# Shaping a nanobody against a DUF5648 protein

The surface this nanobody covers combines a helix bearing acidic side chains, strands with exposed aromatic and charged groups, and a nonpolar loop. It belongs to a DUF5648 domain-containing protein from Leucoagaricus sp. SymC.cos. All structures and binding effects here come from computation, not experiment.

Target sequence: MSNGVWNDHFYATSSPEIGAAGPGGFVEELPAGYVFLTQVPGTTPLYRCFFPAPANDHFHTANKAEFDEAVSNGCQPVEPVSGTIGFLYSRRVCGAIPLYRVYNPITMDHFYTSNKAERDTAVSSGGYKSEGIVGYVLRA

Starting nanobody: QVQLQESGGGLVQPGGSLRLSCAASGDISSIDVVGWYRQSPGKQRELVATIYDGRPYIHVYSVKGRFTISRENAKNAWYLQMNSLKPEDTGVYYCHANGSIFRSSWGQGTQVTVSS

Computed backbone of the complex, before any changes:
Amino acid sequence: MSNGVWNDHFYATSSPEIGAAGPGGFVEELPAGYVFLTQVPGTTPLYRCFFPAPANDHFHTANKAEFDEAVSNGCQPVEPVSGTIGFLYSRRVCGAIPLYRVYNPITMDHFYTSNKAERDTAVSSGGYKSEGIVGYVLRA
Amino acid sequence: QVQLQESGGGLVQPGGSLRLSCAASGDISSIDVVGWYRQSPGKQRELVATIYDGRPYIHVYSVKGRFTISRENAKNAWYLQMNSLKPEDTGVYYCHANGSIFRSSWGQGTQVTVSS
């Protein structure tokens, strides 16, 4: 799914019909899953910000301290300015699946996927290192 | 934090050689990759060479066979050996150390000028 220009697999927007009908409002889509637009029980905020050139990297975390550190290092939470783009489960519940984060320290690029085989390939042969699980998302 | 200091740049004639050095201090254990970038006037910074998990790689086709990256573990130092230099190699060369987006450090750069 990933390419060099805004890969649509990082969209945090669910189908409006699905989000409008679901608990806590809209469900927002990430590369291989969905998050809630409003907080529901068992979920925690998902933060996003942008590291400008030379990295040109969108960074996602559910860890507030990690997000604050990113912002203090120049990451820009511009849409929305709060950085909160949705809410995801903090553990595996009700069929939610892991959202993996990997980082390539050569390209300074993050890649996000809920596909374990894709994550494993990125780590074993793509030059990425695992940064663990951001949280748990709804299957697309 | 990691601090990086480049040295070894200068003025050289076409066909000549230079050896750039990057000395690191501070939290060396946070470094997974060291890279050399170059920036010519009016152009974007370009990745030239990396060494990651002990494996060197040359990223710019036109310098393959001419540039070699290496590490001296005892001195926490990395080197870019540049042979058969051409005017197109002119630019500011930066050392970069990285292990995570938060542990990315740049040197101040060293000027390399190749002219007759």

Residues are numbered sequentially along each chain, not by an antibody scheme. At the start, the binder's V33, T50 and Y52 rest on the target loop containing P105 and I106, while CDR3 reaches across the strands to the helix. Salt bridges join binder D32 to target K129 and binder R103 to target E69.

## Y52→I + I101→G + S104→Q

Does Y52→I + I101→G + S104→Q leave binding intact?

No, predicted binding is severely impaired. Beforehand, binder Y52 lies against target P105, I106 and G127, binder I101 against target F51, Y103 and H110, and binder S104 grazes target M108. The mutant cannot be placed reliably. Lost nonpolar bulk is a plausible cause, though no single mutation can be blamed. The starting design stays.

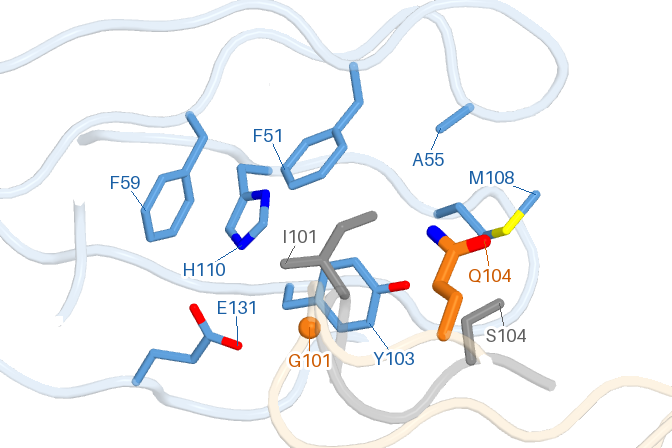
I101→G and S104→Q, with old side chains in gray, new ones in orange and target residues, including F51, Y103, M108 and H110, in blue. Each close-up shows one of several predicted models, with close polar atoms joined by dashes; the discussion ignores those that don't recur across predictions.

## D32→S + N98→V + S104→I

What does D32→S + N98→V + S104→I mean for target engagement?

Much weaker engagement is predicted, and the set is dropped. Serine lacks the charge that pairs binder D32 with target K129, and valine cannot make binder N98's hydrogen bonds to target Y103 and the P105 backbone. Either loss could matter, but there is no dependable model of this complex.

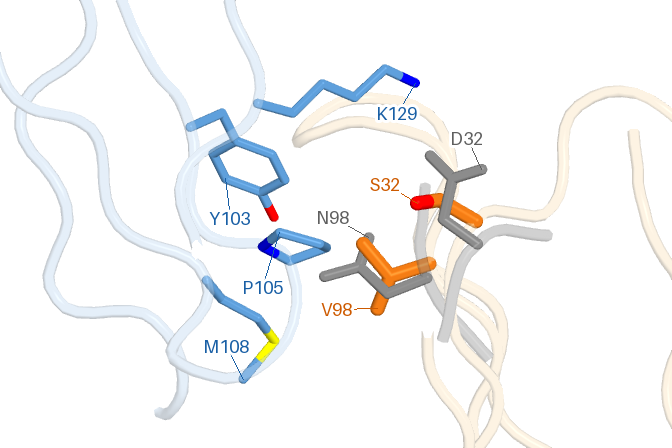
N98→V and D32→S with target Y103, P105, M108 and K129.

## N98→D + G99→A + F102→M

How does N98→D + G99→A + F102→M affect complex formation?

It is predicted to leave complex formation about the same. In CDR3, D98 keeps the hydrogen bond to target Y103 but loses the one to P105, and A99 keeps the backbone bond to target K129. Binder M102 holds target E69 and A70, exchanging F59 and E66 for N73. None of these mutations is kept.

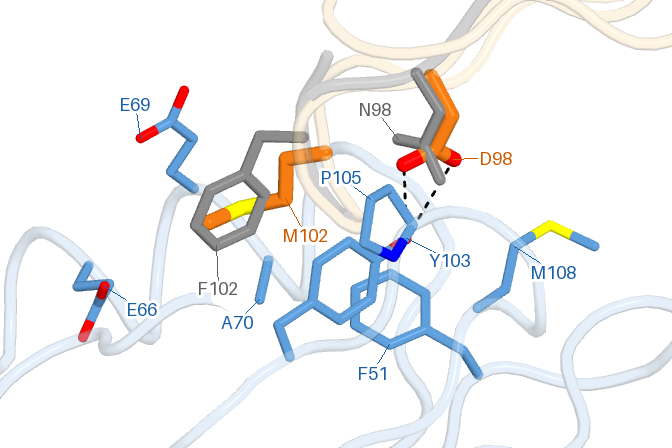
F102→M and N98→D with target residues including E69, A70, Y103 and P105.

## S104→Q

Does S104→Q alone favor or disfavor binding?

It is predicted to do neither. The longer CDR3 side chain settles against target M108, which serine only brushes, but this brings no evident gain, and serine stays. The first trial's loss therefore probably involves its other mutations.

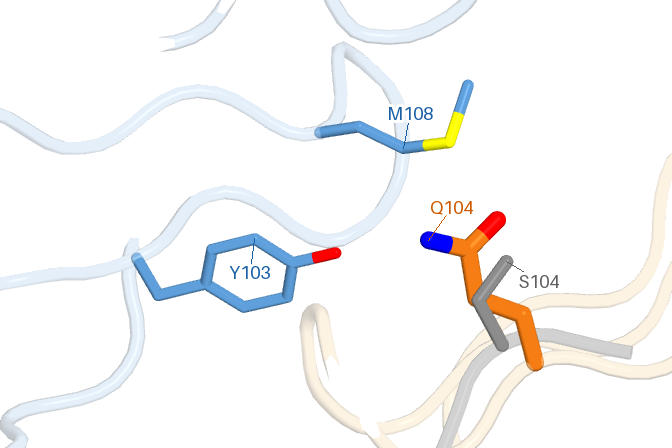
S104→Q with target Y103 and M108.

## I101→K

Is binding preserved with I101→K?

No, modelled binding weakens. Lysine leaves the target's F51, Y103 and H110 for E69, and the nanobody shifts. Despite new contacts, including a hydrogen bond from binder Y52 to target K129, binder D32 and G99 lose their links to that lysine. The aromatic patch seems to prefer a nonpolar partner, and isoleucine stays.

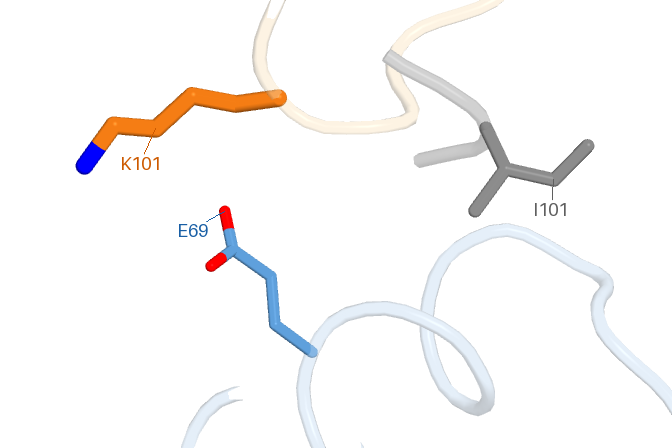
I101→K with target E69, the old binder overlaid on the new pose.

## G99→A

What is the consequence of G99→A for engagement?

Weaker engagement is predicted, so glycine stays. The backbone of binder G99 hydrogen-bonds to target K129, and with alanine no trustworthy pose emerges. A methyl group might disturb the loop, yet alanine is tolerated alongside N98→D + F102→M, so any such penalty appears to depend on its neighbors.

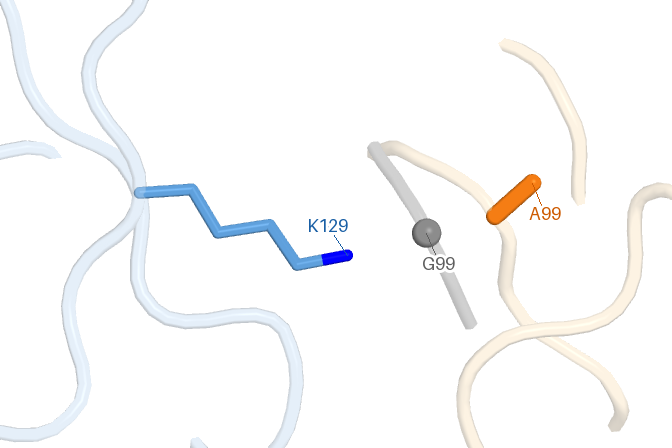
G99→A with target K129.

## F102→L

What happens to complex formation with F102→L?

It is predicted to be favored, and this becomes the best design so far. The CDR3 phenylalanine contacts target F59, E66, E69 and A70, whereas leucine touches only E69 and A70. A smaller nonpolar group may sit more comfortably against the helix, though the contacts alone do not explain the gain.

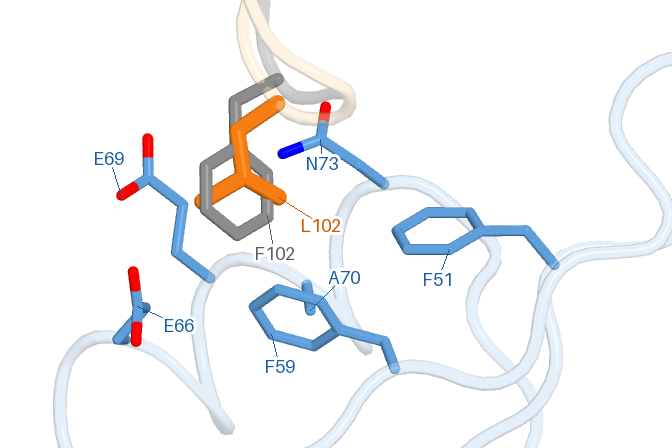
F102→L with target F51, F59, E66, E69, A70 and N73.

## Y52→R

Does Y52→R help or hinder binding?

It helps predicted binding and is carried forward. In the best design so far, this CDR2 tyrosine leans on target I106. Arginine lies against target P105 and hydrogen-bonds to the G127 backbone. A long hydrogen-bond donor suits an exposed loop backbone, which may outweigh the lost backbone bond between binder I101 and target Y103.

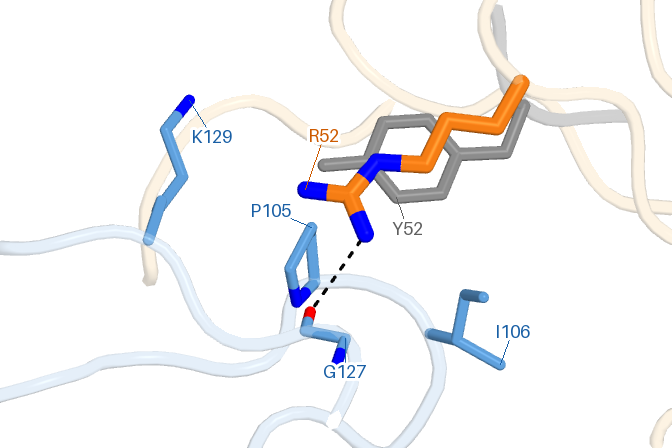
Y52→R with target P105, I106, G127 and K129.

## D53→N + Y57→E + S104→Q

Does D53→N + Y57→E + S104→Q leave binding intact?

Yes, and predicted binding improves, so all three are kept. CDR2 positions 53 and 57 have no lasting contact with the target before or after, and binder Q104 gains only a glancing touch on target M108. These contacts do not account for the improvement, and no mutation can be credited individually.

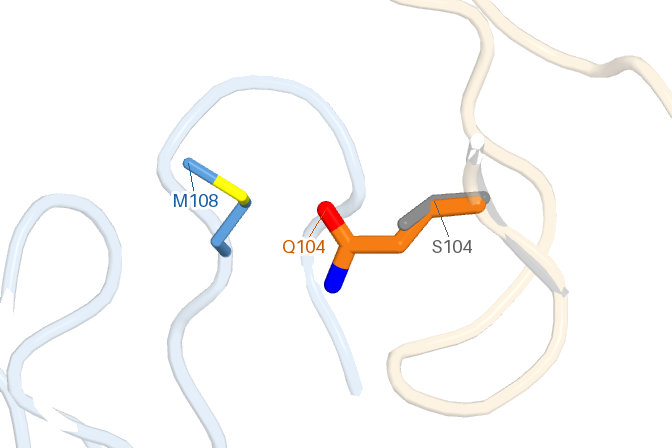
S104→Q with target M108.

## R52→Y

How does engagement respond to the reversal R52→Y?

It is expected to weaken, so arginine stays. Tyrosine covers target P105 and I106 but gives up the bond to G127. Binder I101 regains its backbone bond to target Y103, and binder D32 nestles against target K129, apparently without compensating. This supports a role for arginine's reach to the loop backbone.

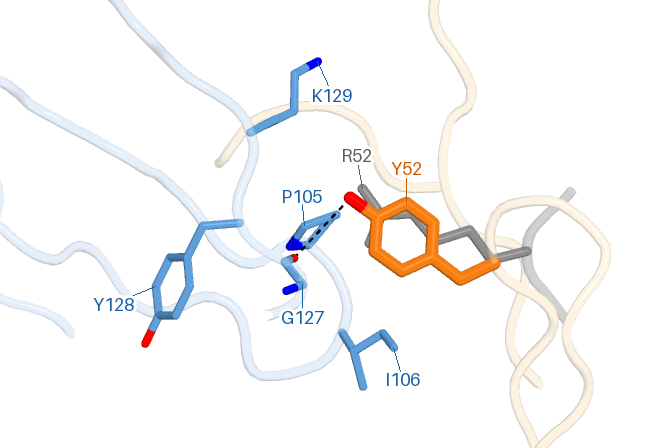
R52→Y with target P105, I106, G127, Y128 and K129.

## N98→S

What does N98→S do to complex formation?

Complex formation is predicted to be disfavored. Binder N98 fits against target Y103 and P105 and hydrogen-bonds to both, while serine only skims them. Serine is polar too, but probably too short to span the gap. Asparagine is retained.

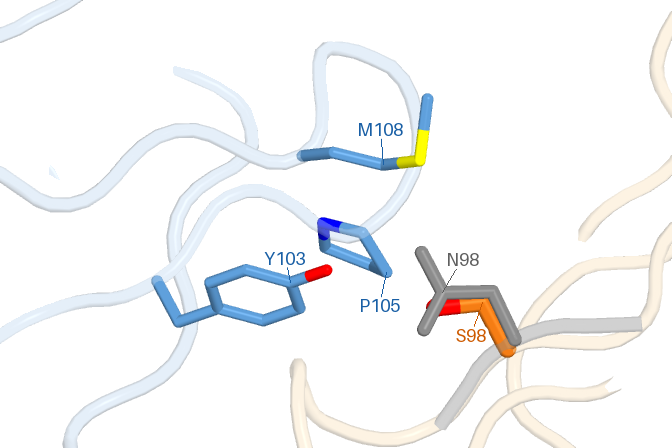
N98→S with target Y103, P105 and M108.

## S30→L

Is S30→L favorable or unfavorable for binding?

Neither, by prediction, and it is not adopted. Serine and leucine both lack a persistent target contact at this CDR1 position, so the added nonpolar surface seems to have no partner in this pose.

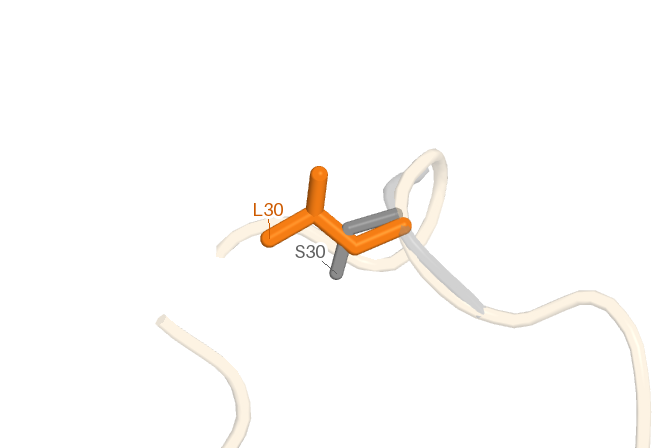
S30→L, with no target residue near enough to draw.

## V33→A + R52→T + E57→Y

Is binding preserved with V33→A + R52→T + E57→Y?

No, predicted binding falls sharply, and the set is discarded. Beforehand, binder V33 touches target P105 and I106, binder R52 bonds to target G127, and binder E57 has no stable partner. The mutant's placement is uncertain. Shortening two side chains on the same target loop may loosen the grip, but their effects cannot be separated from the change at 57.

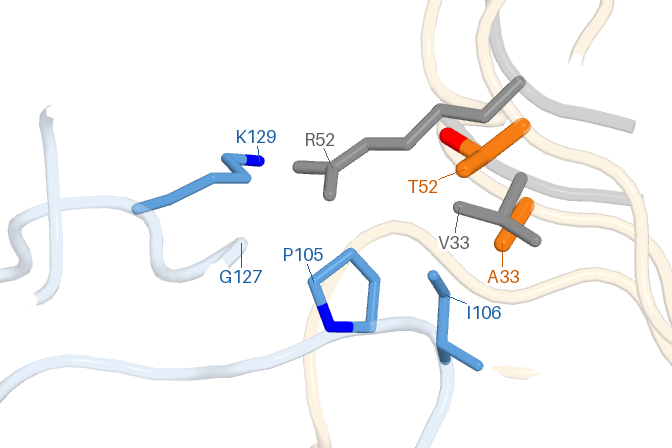
R52→T and V33→A with target P105, I106, G127 and K129.

## Q104→N

What does Q104→N mean for engagement?

Essentially no change is predicted. The shorter amide loses glutamine's faint contact with target M108, again suggesting that this contact contributes little. The binder keeps Q104.

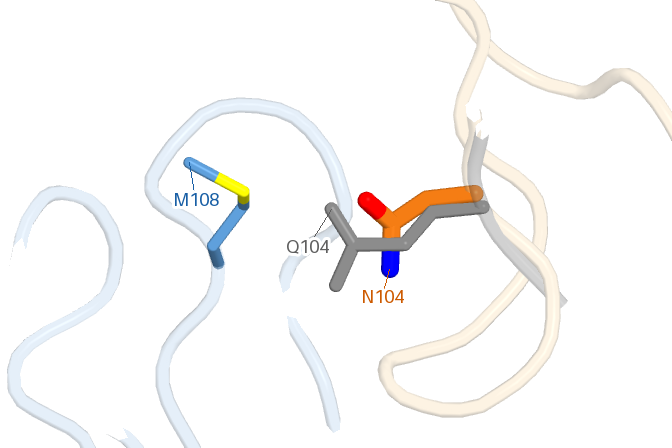
Q104→N with target M108.

## T50→N

How does T50→N affect complex formation?

It is predicted to leave it essentially unaffected. Asparagine in CDR2 meets target I106 more fully than threonine does, but a polar amide may gain little against a hydrocarbon side chain. Threonine stays.

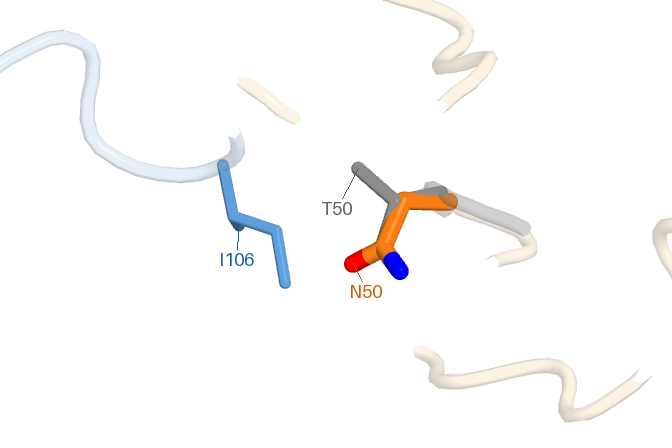
T50→N with target I106.

## S30→L + V33→A + R103→G

Does S30→L + V33→A + R103→G favor or disfavor binding?

It favors predicted binding, and all three are kept. The nanobody shifts position. Binder R103's salt bridge to target E69 disappears, leaving glycine grazing target F51, and binder L30 now rests on E69. Binder A33 retains target P105 but loses I106.

Elsewhere, binder Q1 gains hydrogen bonds to target S72 and N73, while binder D27 comes close to the like-charged target E69. Binder N98 loses its packing on target Y103, G99 its bond to target K129, and I101 its contact with target F51. The gain may come from the rearrangement as a whole, since S30→L alone makes little difference.

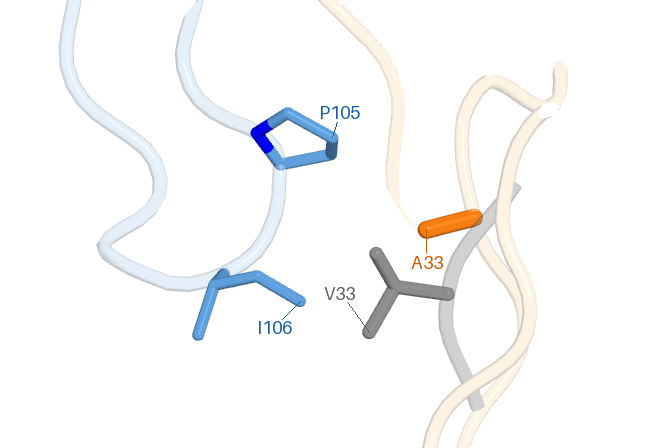
V33→A with target P105 and I106.

## The resulting design

The best design overall carries S30→L + V33→A + Y52→R + D53→N + Y57→E + F102→L + R103→G + S104→Q. It is predicted to bind far better than the start, and its interface is modelled with confidence.

Final sequence: QVQLQESGGGLVQPGGSLRLSCAASGDISLIDAVGWYRQSPGKQRELVATIRNGRPEIHVYSVKGRFTISRENAKNAWYLQMNSLKPEDTGVYYCHANGSILGQSWGQGTQVTVSS

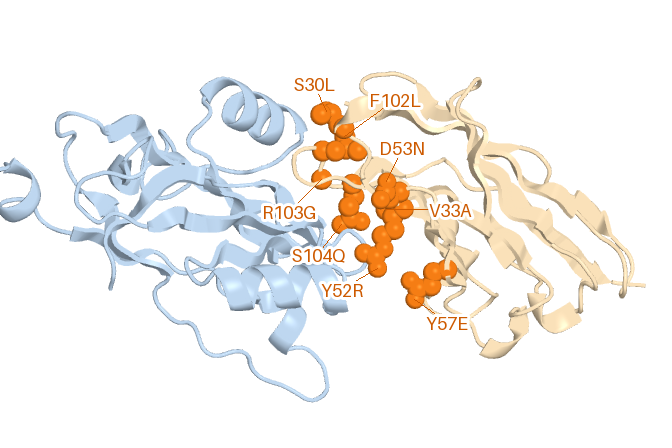
The final complex, with the target pale blue, the binder pale orange and side chains that differ from the start as orange spheres.

What does this target want from a binder?

Around the target's P105, I106 and G127, the predictions favor arginine over tyrosine at binder position 52, with A33 and T50 providing nearby packing. At binder position 98 they favor a polar side chain long enough to bond to target Y103. An acidic binder D32 pairs with target K129, though it also lies near the like-charged E131.

In CDR3, the predictions favor nonpolar I101 and leucine over phenylalanine at 102. In the final pose, binder I101 is the residue covering target F59 and the helix, while binder S100 hydrogen-bonds to target H110 and E131. Binder positions 50 and 104 tolerate modest polar swaps, and the salt bridge from 103 is dispensable in that pose.

The predictions argue against lysine at binder position 101, serine at 98, alanine at 99 on its own, and combinations that strip side-chain contacts from 52 or 98 together with other interface positions.